# Variants of a helical minibinder against ribosomal protein uS17

The target is bacterial small ribosomal subunit protein uS17: MDEATQPQTPATESTRGTRKTRVGQVISSGMNKTIVVQTVTRVPHATFGKIVKQKKKFYAHDEESKAKAGDTVRIMETRPLSKLKRWRLVELVQK

The starting binder has 89 residues: SELEREIARIERDFEPKFQRHARGSEAVHREGERKVARAGGAERRRLRRRYDRILDRMEAAAHREHEPSLDRLEELERRLARERAAAQQ

Co-folded model of the target and the binder:
Amino acid sequence: MDEATQPQTPATESTRGTRKTRVGQVISSGMNKTIVVQTVTRVPHATFGKIVKQKKKFYAHDEESKAKAGDTVRIMETRPLSKLKRWRLVELVQK
Amino acid sequence: SELEREIARIERDFEPKFQRHARGSEAVHREGERKVARAGGAERRRLRRRYDRILDRMEAAAHREHEPSLDRLEELERRLARERAAAQQ
Repeated sequence: MDEATQPQTPATESTRGTRKTRVGQVISSGMNKTIVVQTVTRVPHATFGKIVKQKKKFYAHDEESKAKAGDTVRIMETRPLSKLKRWRLVELVQK
Repeated sequence: SELEREIARIERDFEPKFQRHARGSEAVHREGERKVARAGGAERRRLRRRYDRILDRMEAAAHREHEPSLDRLEELERRLARERAAAQQ
């Protein structure tokens, strides 16, 4: 039970499922090399099945400080050395 | 503008809170890695699970602490966007 770590030997899961991306809007860009990105998704409610909006906020690393509040950006999951900042800026989607 | 100055102030006040938590979480993570590296067998697995739980609790607490500031920033950015749109009319 506590040993439910899956063997990572099967090739079927190793090629594309480990780095997630999200698209969202920057709501804060004034911190040093850190932006706050908010996503809004429409998901079925688990119990009732109706569509609801789900907002999530992510801390993302922006090494070059390219993003500004209001921008729509794509962020990618990075190795999680810190539970708070495990995303990084990949690109600005549109201005 | 008044909204721009307020946003900047909230960000200045928020950033040290964020960085303090990030440093604390990193320190706990490094401590866990050191202990896991010295342990073997079942003890290593127990330590990894223990530190994962500690870090998960720290993350949840940080999100609760940060949420009011982040919600304010979201609201203020929306108001700023409305004011800029209105000023163009």

The binder's two helices lie across target strands carrying Ile27, Val36, Gln38, Lys55 and Lys57, plus Tyr59, and reach two target loops, one around Met31 and one from Pro80 to Lys85. The site mixes hydrophobic patches with positive charge.

Nothing here is measured in a lab: the structures and the effect of every edit are computed predictions. Edits are always in the binder, and each variant is compared with the parent sequence, the best design up to that point.

1. The first variant has methionine in place of Glu74, which hydrogen-bonds to target Gln38 and forms salt bridges with target Lys55 and Lys57. Predicted binding is weaker. The model cannot place this binder reliably, probably because methionine offers that polar patch neither a charge nor a good hydrogen bond.

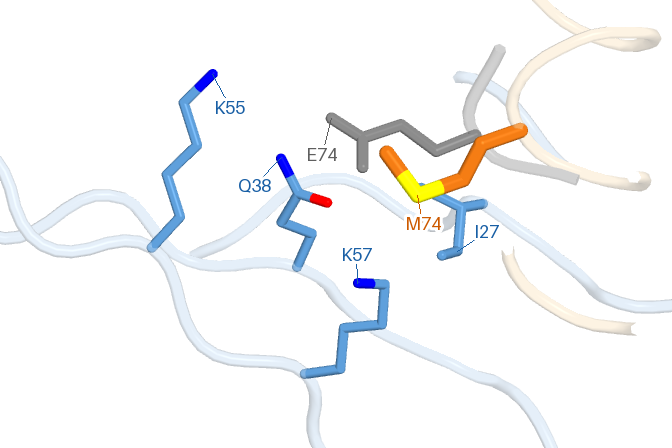
Methionine (orange) in place of Glu74 (gray), with target Gln38, Lys55 and Lys57 in blue. These views use one predicted model apiece and draw its polar contacts as dashes; the description keeps to bonds found in a majority of the models.

2. Leucine goes in place of Arg49, which has no consistent contact with the target. Predicted binding is about the same, so the parent sequence stays. Leucine finds no lasting partner either, suggesting that this position lies outside the interface.

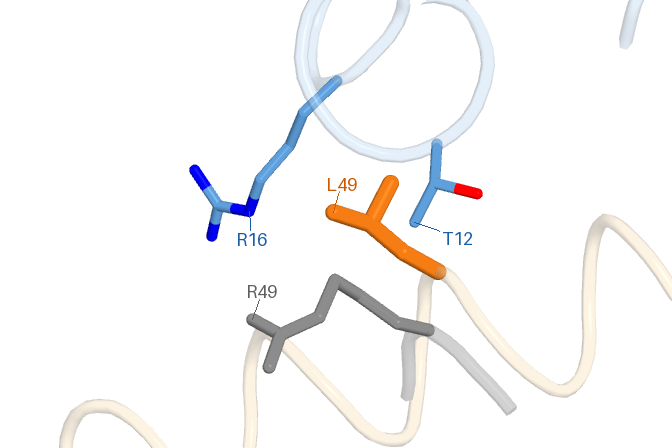
Leucine in place of Arg49, with target Thr12 and Arg16 and the old binder overlaid on the new pose.

3. This variant has glutamate in place of both Asp52 and Leu55, and valine in place of Leu73. Asp52 has no regular partner, Leu55 rests against target Lys83, and Leu73 grazes target Ile27 and Ser28. It is predicted to bind better and becomes the parent sequence. Glu52 forms a salt bridge with target Lys83, Glu55 lies against that lysine, and Val73 meets target Ser28. Binder His29 gains a hydrogen bond to the backbone of target Pro80, while binder Glu11 loses one to that of target Ser29. Longer acidic side chains plausibly suit the lysine, though no edit can be credited alone.

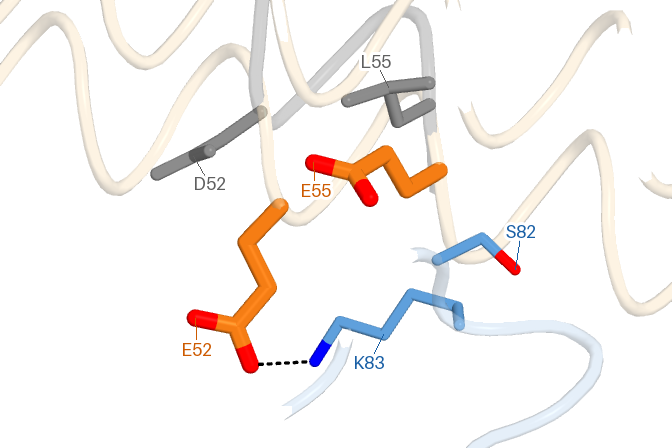
Glutamate in place of Asp52 and Leu55, with target Ser82 and Lys83.

4. Leucine returns in place of Val73, which touches target Ser28, and lysine goes in place of Glu74, which contacts target Ile27 and Gln38. Computed binding goes down. Leu73 only skims the surface. Lys74 keeps the hydrogen bond to target Gln38 but sits near target Lys55, where like charges probably repel.

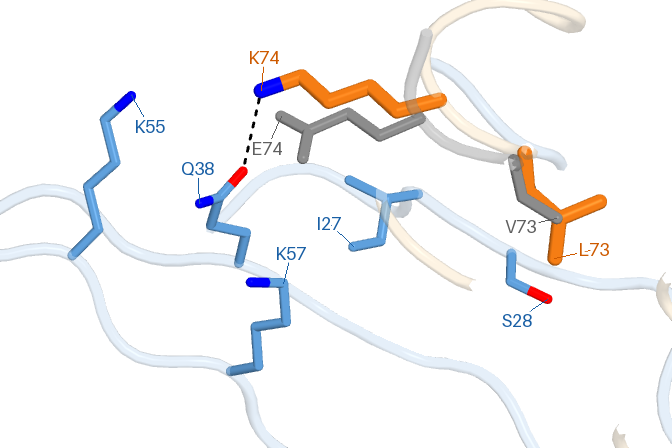
Leucine in place of Val73 and lysine in place of Glu74, with target Ser28, Gln38 and Lys55.

5. Aspartate in place of Glu15 comes with phenylalanine in place of Leu70. Glu15 lies against target Met31 and hydrogen-bonds to the backbone of target Asn32, while Leu70 sits among target Val36, Lys57 and Tyr59. The variant is predicted to bind worse. These contacts persist and Phe70 also reaches target Met31, so the contacts do not explain the loss.

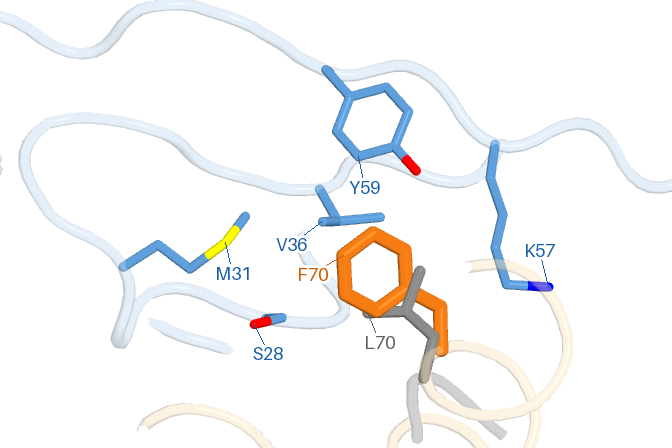
Phenylalanine in place of Leu70, with target Met31, Val36, Lys57 and Tyr59.

6. Glycine goes in place of His29, which contacts target Pro80 and Leu81, and serine in place of Glu74, the partner of target Ile27 and Gln38. The pair is computed to be unfavorable. Neither new residue stays in touch with the target, presumably because both are too short.

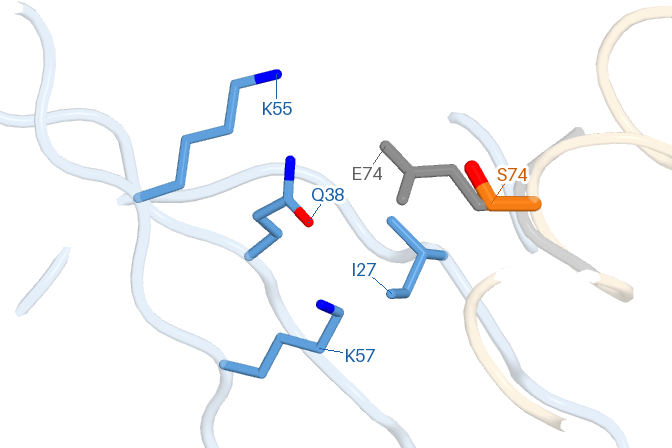
Serine in place of Glu74, with target Ile27 and Gln38.

7. Glutamine in place of Glu11 accompanies valine in place of Phe18. Glu11 hydrogen-bonds to target Ser28 and the backbone of target Gly30, and Phe18 nestles among target Met31, Thr34, Tyr59 and Leu84. Predicted binding is far weaker, with no dependable placement. Valine may be too small to span that patch, although the glutamine could contribute.

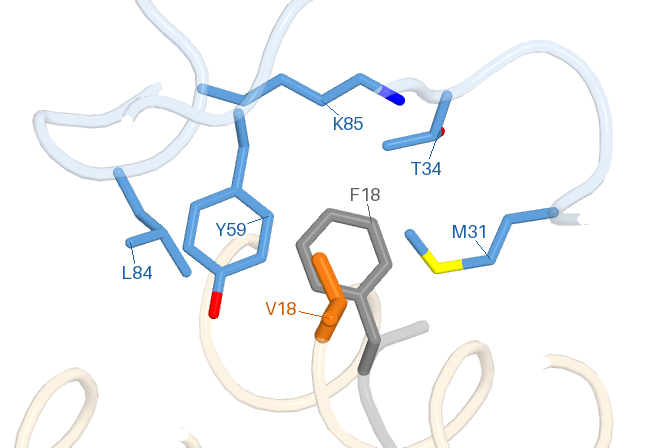
Valine in place of Phe18, with target Met31, Thr34, Tyr59 and Leu84.

8. Here glutamate stands in place of His63, which leans on target Tyr59, and asparagine in place of Glu74, beside target Ile27 and Gln38. The variant is much less likely to bind, by the model, and its position is uncertain. Losing ring packing at 63, or reach and charge at 74, could be responsible.

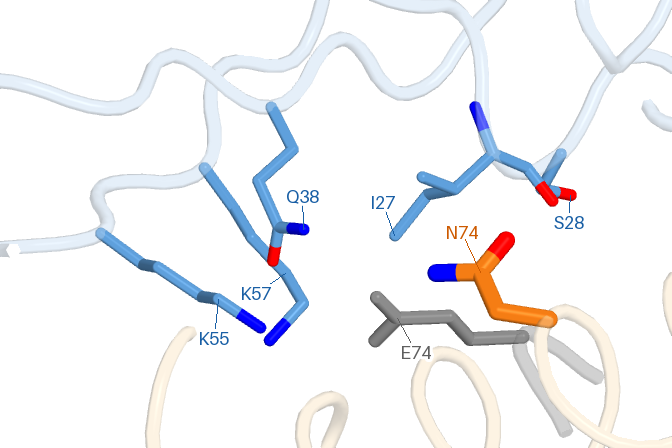
Asparagine in place of Glu74, overlaid on the parent's pose, with target Ile27, Gln38 and Lys55.

9. The edits are glutamine in place of Glu26, lysine in place of Ala62 and methionine in place of Leu70. The old residues touch, respectively, target Leu81, target Leu84 and the patch around target Val36. Computed binding goes down sharply, and no clear complex emerges. A long, positive side chain at 62 might crowd a loop that already carries lysines, but its effect is not isolated.

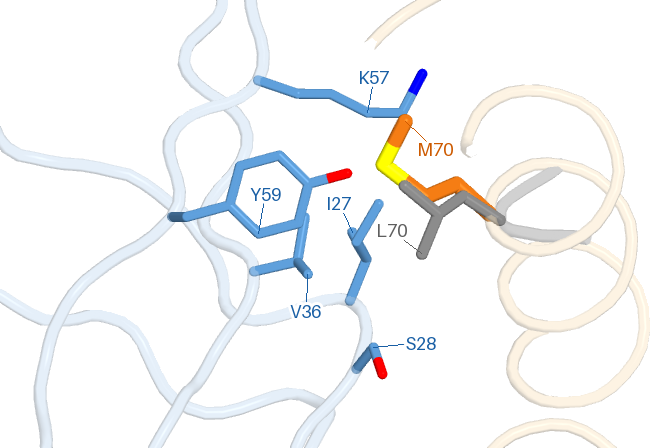
Methionine in place of Leu70, overlaid on the parent's pose, with target Val36, Lys57 and Tyr59.

10. Asparagine goes in place of Glu15, next to target Met31 and Asn32, with phenylalanine in place of Leu70, over target Val36, Lys57 and Tyr59. This variant is predicted to bind far worse. Asn15 hardly reaches its loop, Phe70 spreads to target Ser28 and Met31, and binder His29 loses its hydrogen bond to target Pro80. The bulky ring may shift how the helices sit.

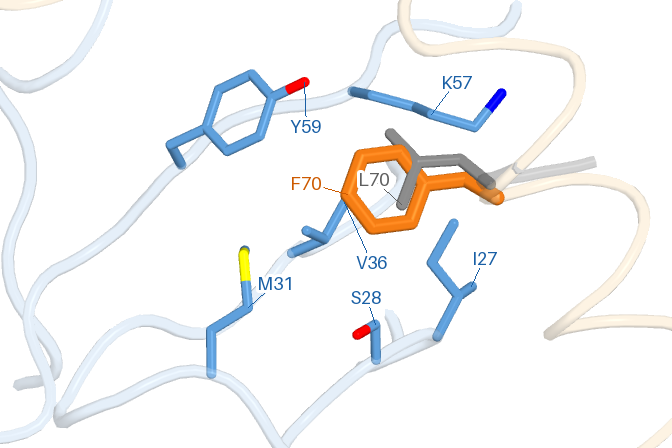
Phenylalanine in place of Leu70, with target Ser28, Met31, Val36, Lys57 and Tyr59.

11. Leucine goes in place of His66, which only brushes target Tyr59 in the parent sequence. Predicted binding is stronger, and the edit is carried forward. Leu66 settles against the tyrosine, suggesting that a compact hydrophobic side chain suits this ring better than a polar one.

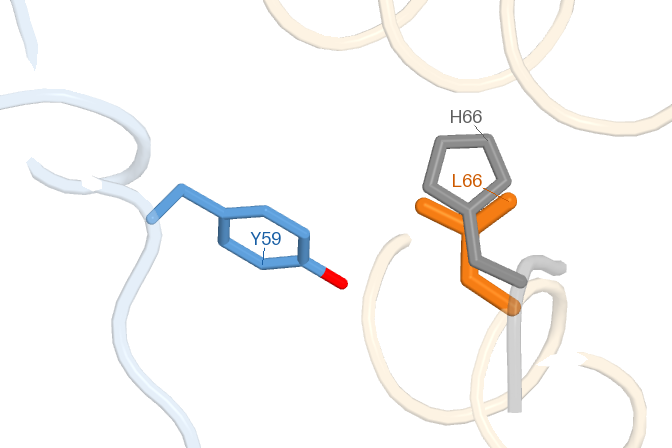
Leucine in place of His66, with target Tyr59.

12. Leucine stands in place of both Phe14 and Glu15. Both old residues touch target Met31, and Glu15 hydrogen-bonds to the backbone of target Asn32. Computed binding is essentially unchanged, and the edits are not kept. Both leucines meet target Met31, but the hydrogen bond is gone. Binder Phe18 loses contact with target Met31 and Leu84, while binder Ala22 reaches target Lys85. Hydrophobic contact may be enough at 14 and 15.

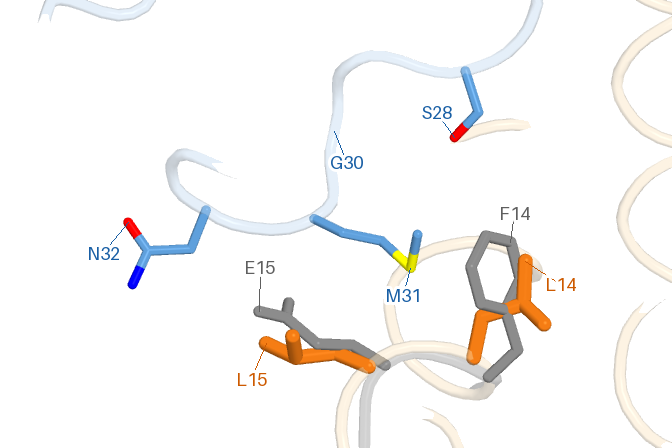
Leucine in place of Phe14 and Glu15, with target Met31 and Asn32.

13. This variant has asparagine in place of Phe14, alanine in place of Glu15 and tryptophan in place of Leu66. The first two positions cover target Met31, and the third meets target Tyr59. It is far less likely to bind, by the model, which finds no convincing arrangement. The smaller residues may uncover the methionine, or tryptophan may be too large.

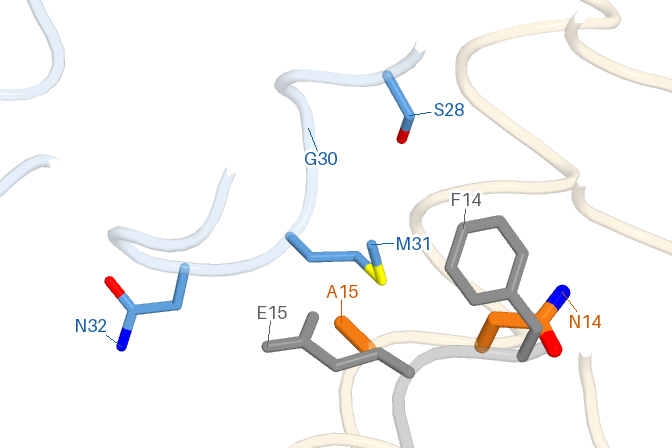
Asparagine in place of Phe14 and alanine in place of Glu15, with target Met31 and Asn32.

14. Valine goes in place of Ser25, which hydrogen-bonds to target Ser82, and threonine in place of Glu74, which engages target Ile27, Gln38 and Lys55. The pair is computed to be strongly unfavorable, leaving the binding mode unresolved. A likely reason is that valine cannot make the hydrogen bond, nor threonine the salt bridge.

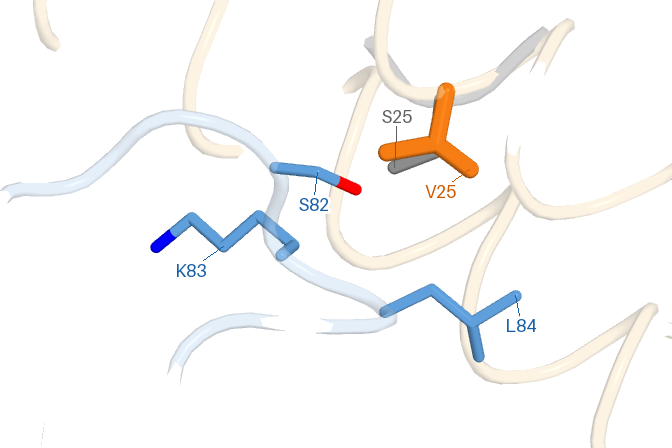
Valine in place of Ser25, with target Ser82, Lys83 and Leu84.

15. Valine in place of Ala22 comes with asparagine in place of Glu77. Ala22 grazes target Ser82 and Leu84, and Glu77 rests on target Ala69. Predicted binding holds about level, so the parent sequence stays. Val22 contacts target Leu84, Asn77 hydrogen-bonds to the backbone of target Ile27, and binder Phe18 reaches target Lys85. Binder His29 lets go of target Pro80 and Ser82, perhaps cancelling those gains.

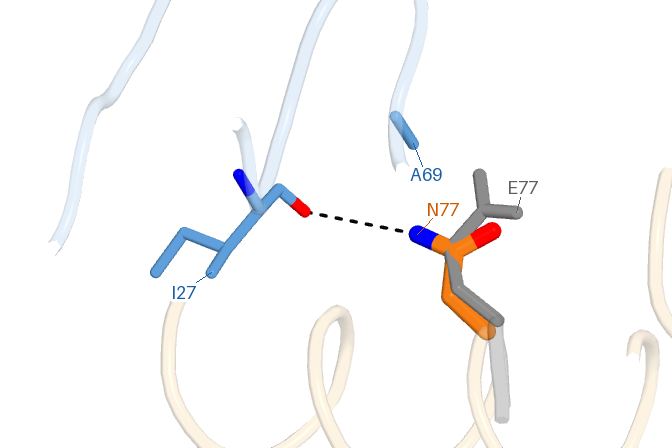
Asparagine in place of Glu77, with target Ile27 and Ala69.

16. Isoleucine goes in place of Phe18 and tryptophan in place of Leu66. Both old residues touch target Tyr59, and Phe18 also meets target Met31, Thr34 and Leu84. Predicted binding is much weaker, with no trustworthy structure. Removing one ring and adding a larger one nearby may spoil the fit around the tyrosine.

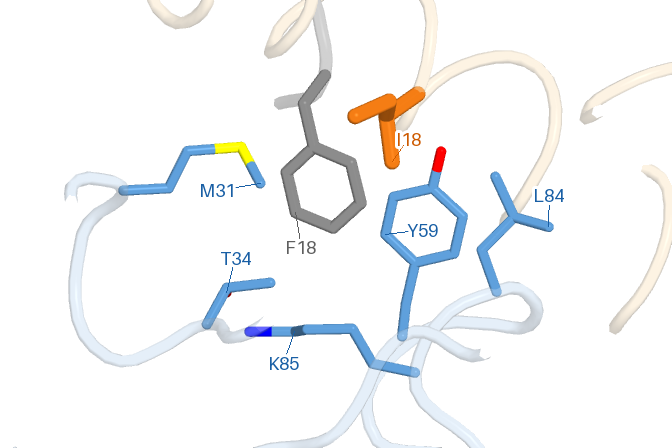
Isoleucine in place of Phe18, with target Met31, Thr34, Tyr59 and Leu84.

17. Aspartate goes in place of Glu67, which forms a salt bridge with target Lys57, and asparagine in place of Glu77, against target Ala69. Computed binding goes up, and both edits enter the parent sequence. Asp67 lies against the lysine without the salt bridge, and Asn77 only skims target Ile27 and Ala69. These contacts do not account for the gain.

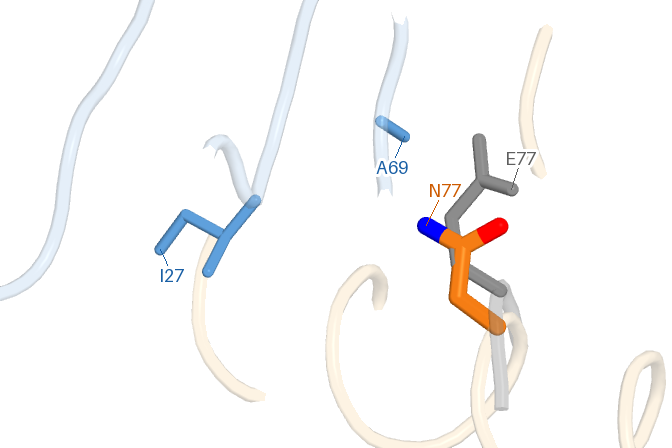
Asparagine in place of Glu77, with target Ile27 and Ala69.

18. Isoleucine stands in place of both Glu26 and Glu74, with phenylalanine in place of Leu70. Glu26 touches target Leu81, Leu70 covers the patch around target Val36, and Glu74 bonds to target Gln38 and Lys55. The variant is predicted to bind far worse and cannot be placed with confidence. Lost polar bonds at 74 and extra bulk at 70 are both plausible causes.

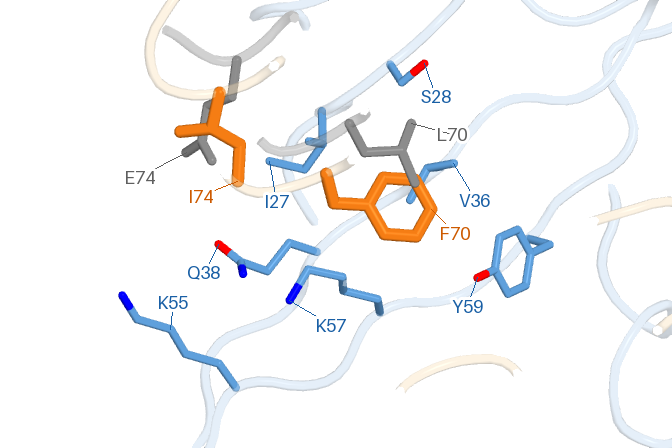
Phenylalanine in place of Leu70 and isoleucine in place of Glu74, with target Val36, Gln38, Lys55 and Tyr59.

19. The edits are aspartate in place of Glu26, tyrosine in place of Ala61 and asparagine in place of His63. Glu26 touches target Leu81, Ala61 has no regular partner, and His63 leans on target Lys57 and Tyr59. Predicted binding is about the same, so the parent sequence stays. Asp26 keeps its contact, Tyr61 gains none, and Asn63 grazes target Tyr59 and Leu84, suggesting that close packing at 63 is dispensable.

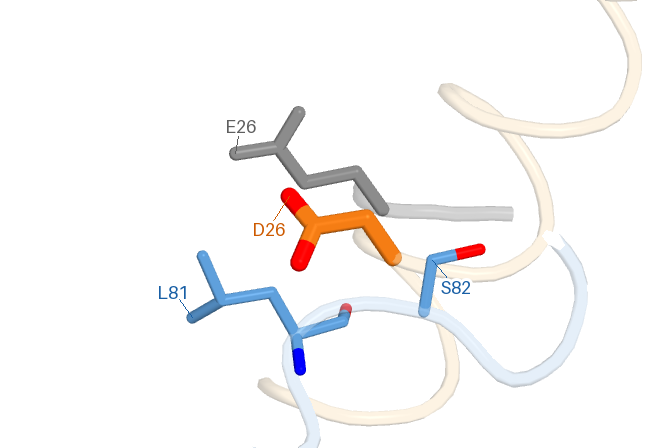
Aspartate in place of Glu26, with target Leu81 and Ser82.

The best design overall is variant 17: SELEREIARIERDFEPKFQRHARGSEAVHREGERKVARAGGAERRRLRRRYERIEDRMEAAAHRELDPSLDRVEELNRRLARERAAAQQ

It differs from the start at Glu52, Glu55, Leu66, Asp67, Val73 and Asn77. It is predicted to bind far better, and its interface is modelled with confidence.

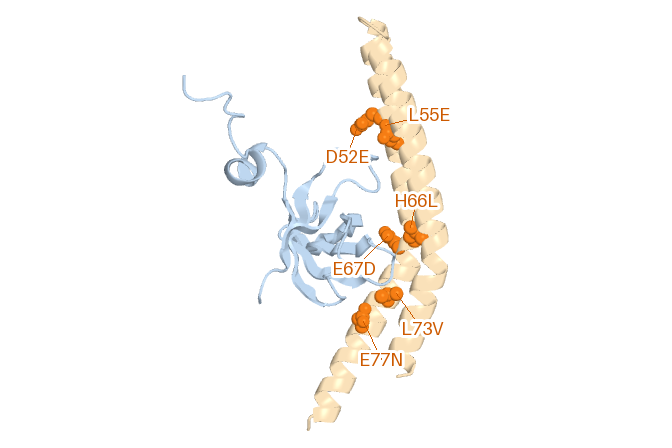
The final complex, with the target pale blue, the binder pale orange and side chains that differ from the start as orange spheres.

Against this target, the predictions favor a hydrophobic center flanked by acidic side chains. In the center, binder Phe18 spans target Met31, Thr34, Tyr59 and Leu84, and binder Leu70 covers target Val36, Lys57 and Tyr59. Leucine is preferred to histidine at binder position 66. On the flanks, binder Glu74 pairs with target Gln38 and Lys55, binder Asp71 with target Lys57, and binder Glu52 and Asp56 with target Lys83. Binder Glu11 and His29 add hydrogen bonds to the loop backbones.

The predictions argue most consistently against replacing binder Glu74. They also disfavor a smaller branched residue at binder position 18, phenylalanine at 70 and tryptophan at 66, although those edits appear only in combination with others.